The target is a response regulator receiver protein from Maridesulfovibrio. The site combines helix, strand and loop residues, including some at both ends of the chain.

Target sequence: MKILIAEDELASRKYMSHVMESYGECALAENGIEAVASFKQALESGERFDLICMDIMMPEMNGIEALEEIRKLEKEHGITPKLEVRVMMTTALGDPANVMEAYYKGGATVYLTKPIDVIKIREAMVELKFLKKSLE

The starting binder, an antibody Fv: VH: EVQLVESGGGLIQPGGSLRLSCAASGLTISGKSMSWVRQAPGKGLEWVSVIRSGGSTYYADSVKGRFTISRDNSKNTLYLQMNSLRAEDTAVYYCARLRSLDNSWGQGTLVTVSS VL: DIQMTQSPSSLSASVGDRVTITCQASQDIYFKLNWYQQKPGKAPKLLIYDASILQTGVPSRFSGSGSGTDFTFTISSLQPEDIATYYCQQSLSLPWTFGQGTRLEIK

The prefixes H: and L: mark the binder's heavy and light chains, and target residues have no prefix. Numbering is sequential along each chain. All structures and binding outcomes here are computed predictions, not measurements. Each candidate is made from and compared with the parent sequence, the best design up to that point.

## Candidate 1

What happens when H:S53V in CDR-H2 is combined with L:K32R in CDR-L1?

Predicted affinity falls, and the parent sequence stays. H:Ser53 hydrogen-bonds to Glu25, and L:Lys32 forms a salt bridge with Asp50. Valine lacks the serine hydroxyl, a plausible cost, but the mutant cannot be placed reliably on the target and neither mutation is tested alone.

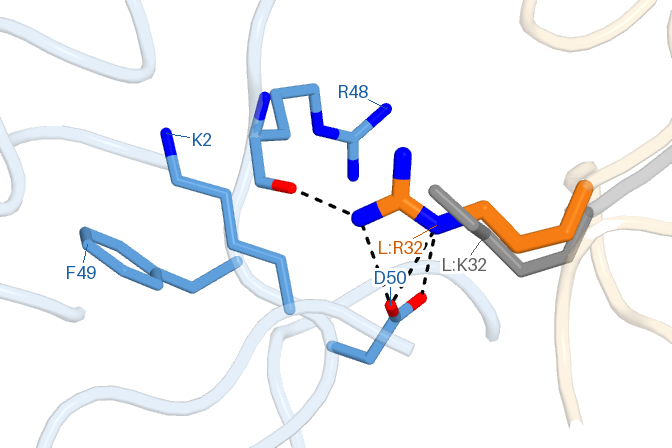
L:K32R near Lys2, Arg48 and Asp50, with the old side chain gray, the new one orange and target residues blue. The close-ups each come from a single predicted structure, whose polar contacts are dashed; the text goes by what most predictions agree on, which may be fewer bonds.

## Candidate 2

How does L:Y30G, in CDR-L1, fare?

It is predicted to be deleterious and is dropped. L:Tyr30 rests against Leu83 and hydrogen-bonds to the backbone of Leu83 and Glu84. Glycine removes the side chain and may loosen the loop, though there is no trustworthy model of the complex to check this against.

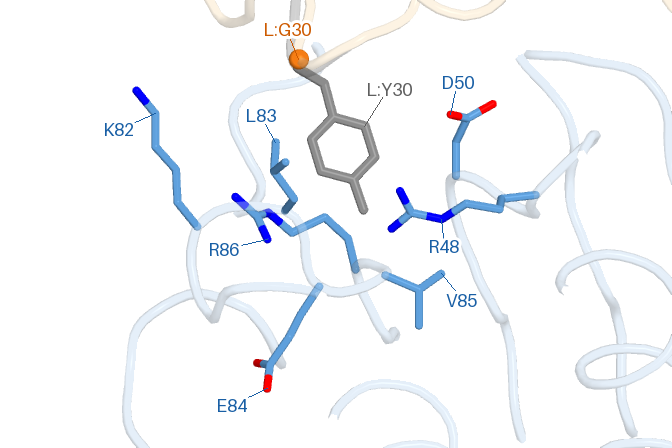
L:Y30G beside Leu83, Glu84 and Arg86.

## Candidate 3

What does H:Y58F do in CDR-H2?

Computed binding goes up, and the mutation is carried forward. H:Tyr58 lies against Glu21 and Ser22 and hydrogen-bonds to their backbone, while phenylalanine keeps only the packing. Those bonds may do little to repay the cost of taking a hydroxyl out of water.

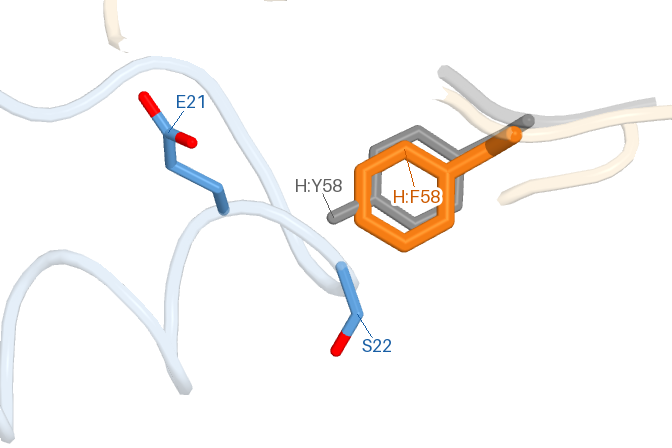
H:Y58F with Glu21 and Ser22.

## Candidate 4

What follows from L:Q27F in CDR-L1?

Predicted affinity rises, so this mutation joins the parent sequence. L:Gln27 touches only Lys132, whereas L:Phe27 lies along Phe130, Leu131 and Lys132. The ring probably helps by covering nonpolar surface near the target's C-terminus.

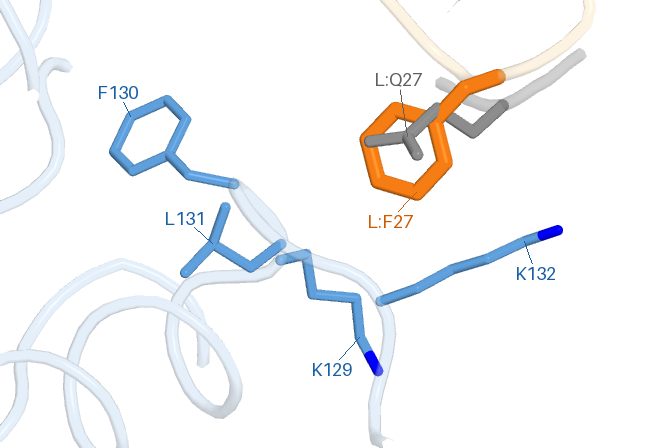
L:Q27F alongside Lys129, Phe130, Leu131 and Lys132.

## Candidate 5

What is the effect of L:Y30Q in CDR-L1?

Predicted binding is essentially unchanged, and tyrosine stays. In the current parent sequence, L:Tyr30 sits against Arg86 and Phe130, while glutamine only grazes Lys129 and Phe130. That ring packing seems dispensable here, although the earlier glycine result comes from a different background.

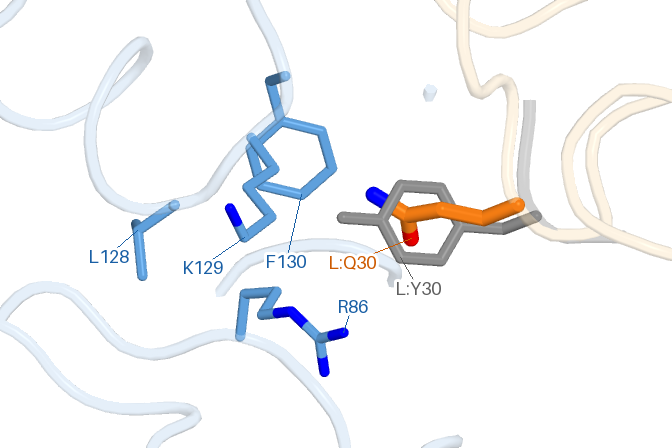
L:Y30Q near Arg86, Lys129 and Phe130.

## Candidate 6

And L:F31N, next along the same loop?

It is predicted to be neutral and is not kept. L:Phe31 leans on Arg48, and asparagine finds no lasting contact. Meanwhile L:Tyr30 gains a hydrogen bond to the Lys129 backbone, which may offset the lost packing.

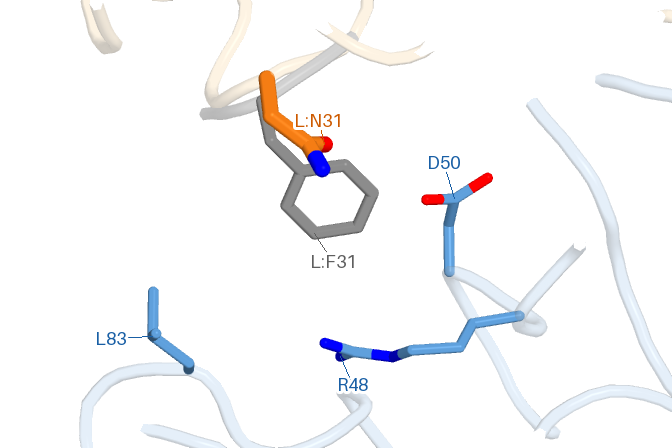
L:F31N with Arg48, Asp50 and Leu83.

## Candidate 7

How does the design respond to H:S56T in CDR-H2?

Computed binding goes down, so serine remains. Both residues touch Glu21 and hydrogen-bond to it through the side chain, but only H:Ser56 also does so through its backbone. Threonine's extra methyl group may nudge the loop out of position.

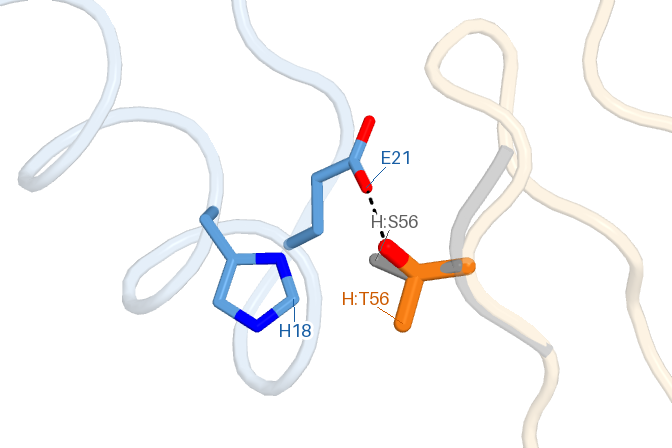
H:S56T beside His18 and Glu21.

## Candidate 8

What comes of L:L92S in CDR-L3?

Predicted affinity falls sharply, and the mutation is discarded. L:Leu92 nestles against Met1 and Phe130 and shares a backbone-to-backbone hydrogen bond with Met1. Serine loses that bond and merely brushes Met1 and Tyr23. Leucine's hydrophobic bulk probably fills this spot and holds the two backbones together.

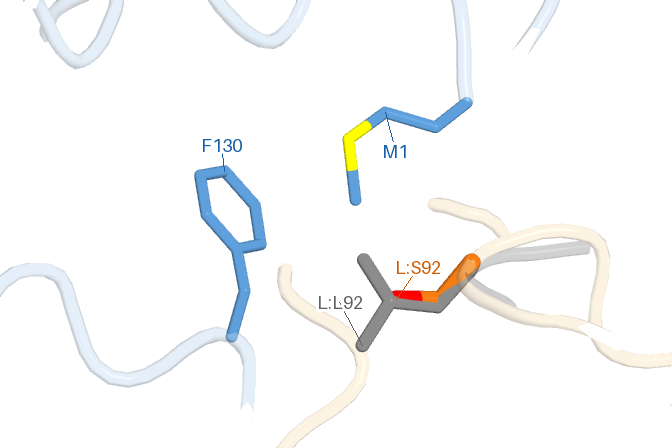
L:L92S with Met1 and Phe130.

## Candidate 9

What do L:Y30R and L:K32R do together in CDR-L1?

The predicted effect is positive, and both enter the parent sequence. L:Arg30 keeps tyrosine's contacts with Arg86 and Phe130, and adds packing against Leu83, a salt bridge to Asp50 and a hydrogen bond to the Glu84 backbone. L:Arg32 retains lysine's packing and salt bridge with Asp50 and also bonds to the Arg48 backbone.

This network apparently outweighs the like charges of Arg48 and Arg86 near L:Arg30, along with lost hydrogen bonds from H:Ser33 to Glu25 and from the H:Ser56 backbone to Glu21. Neither mutation can be credited alone.

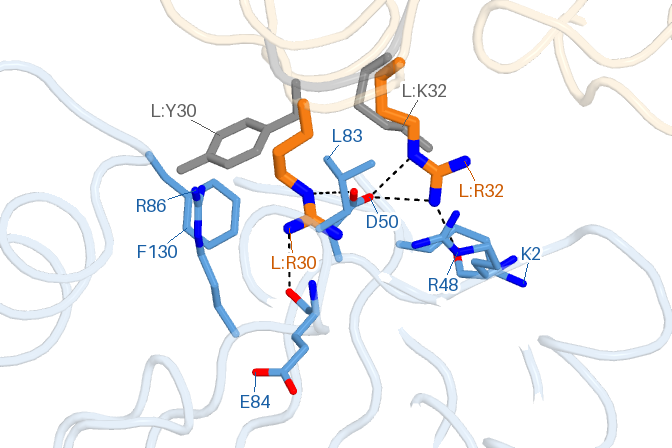
L:Y30R and L:K32R among Arg48, Asp50, Glu84, Arg86 and Phe130.

## Candidate 10

What if H:F58Y returns tyrosine to CDR-H2?

Computed binding holds about level, and phenylalanine stays. Hydrogen bonds to the Glu21 and Ser22 backbone return, as does the one from H:Ser33 to Glu25. However, Glu21 loses the ring's packing and its bond to the H:Gly54 backbone. Phenylalanine's earlier advantage seems to depend on the surrounding sequence.

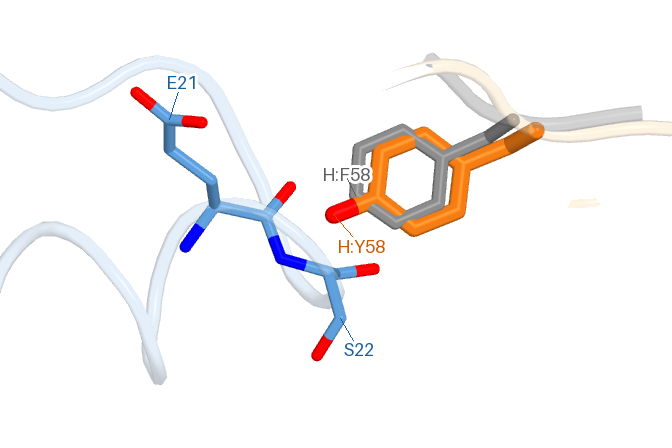
H:F58Y next to Glu21 and Ser22.

## Candidate 11

How about H:S33N in CDR-H1 with H:R99G in CDR-H3?

The pair is predicted to be neutral and is not adopted. H:Asn33 hydrogen-bonds to Glu25, which serine hardly reaches, and L:Arg32 gains contact with Lys2. Glycine gives up the salt bridge from H:Arg99 to Glu47, and H:Ser53 loses its bonds to Glu25. Gains and losses may cancel.

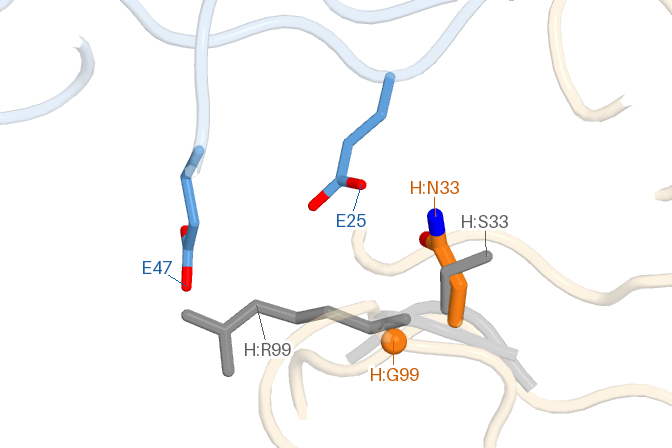
H:S33N and H:R99G with Glu25 and Glu47.

## Candidate 12

What results from H:R52Y in CDR-H2 plus L:R30Y in CDR-L1?

Predicted binding is greatly reduced, so both arginines stay. H:Tyr52 still lies against Gly24 and Glu25 but lacks arginine's hydrogen bond to the Glu21 backbone. Glu21 also loses its bond to H:Gly54 and its packing with H:Ser56.

L:Tyr30 gives up the Asp50 salt bridge and the Leu83 and Glu84 contacts, hydrogen-bonding instead to Arg86 and the Leu128 backbone. New contacts from H:Arg99 to Lys2 and Glu25 apparently cannot compensate. Either mutation, or both, could be responsible.

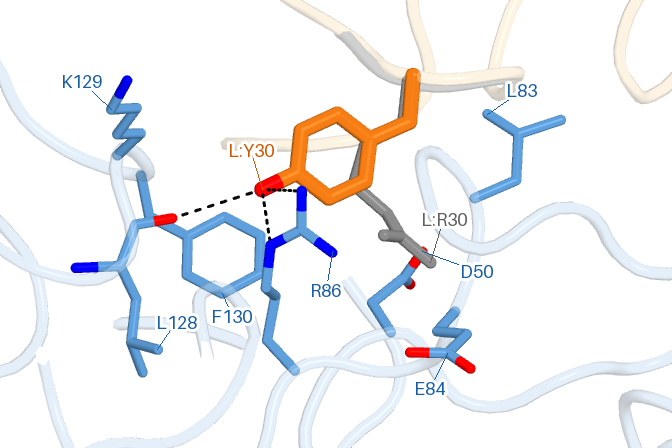
L:R30Y near Asp50, Glu84, Arg86 and Leu128.

## Candidate 13

Where does H:S53Y, in CDR-H2, leave the design?

Predicted affinity is about the same, and serine is retained. Tyrosine trades the hydrogen bonds to Glu25 for packing against Glu25 and Cys26 and a bond to the Cys26 backbone. H:Ser33 regains its Glu25 bond while H:Gly54 loses its Glu21 bond, suggesting an even exchange.

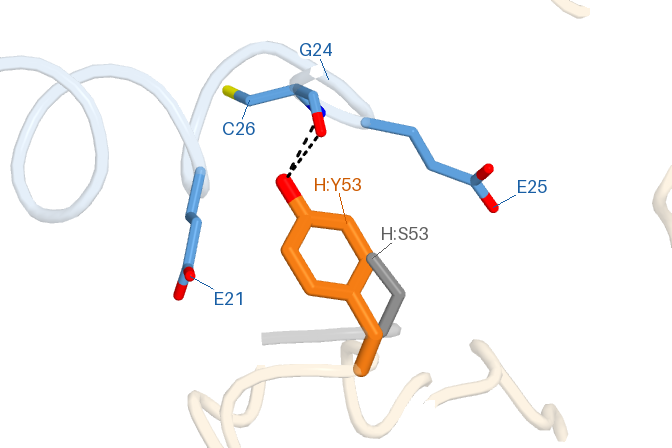
H:S53Y beside Glu21, Glu25 and Cys26.

## Candidate 14

What does L:S91F do in CDR-L3?

Predicted binding is practically unchanged, and the parent sequence stands. Either residue hydrogen-bonds to Met1 backbone to backbone, which probably explains why the side chain matters little.

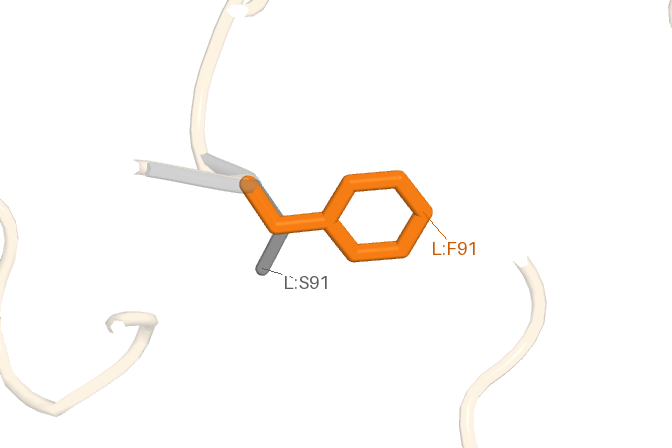
L:S91F, with no target residue close enough to be drawn.

## Candidate 15

How does H:F58L in CDR-H2 compare?

It is predicted to be neutral, and phenylalanine remains. Leucine touches Ser22 but no longer Glu21, and L:Arg30 loses contact with Phe130. Restored hydrogen bonds from H:Ser33 to Glu25 and from the H:Ser56 backbone to Glu21 may make up the difference.

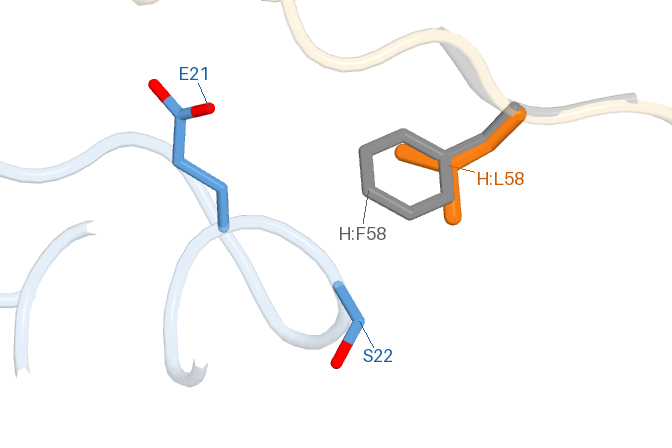
H:F58L with Glu21 and Ser22.

## The final design

Which design comes out best?

Candidate 9 does, carrying H:Y58F, L:Q27F, L:Y30R and L:K32R. Its predicted binding is greatly improved over the start, and its interface is modelled with confidence.

Final sequence: VH: EVQLVESGGGLIQPGGSLRLSCAASGLTISGKSMSWVRQAPGKGLEWVSVIRSGGSTFYADSVKGRFTISRDNSKNTLYLQMNSLRAEDTAVYYCARLRSLDNSWGQGTLVTVSS VL: DIQMTQSPSSLSASVGDRVTITCQASFDIRFRLNWYQQKPGKAPKLLIYDASILQTGVPSRFSGSGSGTDFTFTISSLQPEDIATYYCQQSLSLPWTFGQGTRLEIK

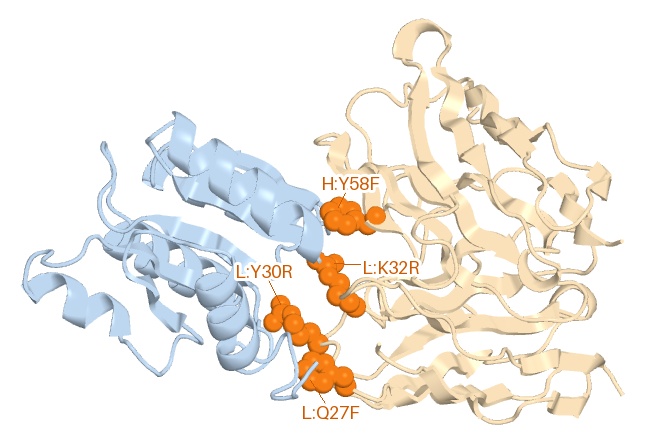
The whole final complex, with the target pale blue, the binder pale orange and side chains that differ from the start as orange spheres.

What does this target want from a binder?

On the light chain, the predictions favor hydrophobic side chains at the target's chain ends: L:Leu92 against Met1 and Phe130, and L:Phe27 along Lys129 to Lys132. They also favor L:Arg30 and L:Arg32 as a pair, with salt bridges to Asp50 and hydrogen bonds to nearby target backbone.

On the heavy chain, they favor hydrogen bonding around Glu21 and Glu25, with a small serine at H:56. H:Arg52 belongs to that network, though it is never tested alone. There is more freedom at H:58, which accepts phenylalanine, tyrosine or leucine in the final background, and H:Tyr53, L:Asn31 and L:Phe91 are each tolerated.

The predictions argue against serine at L:92, glycine at L:30, threonine at H:56, and the pairings of H:S53V with L:K32R and H:R52Y with L:R30Y.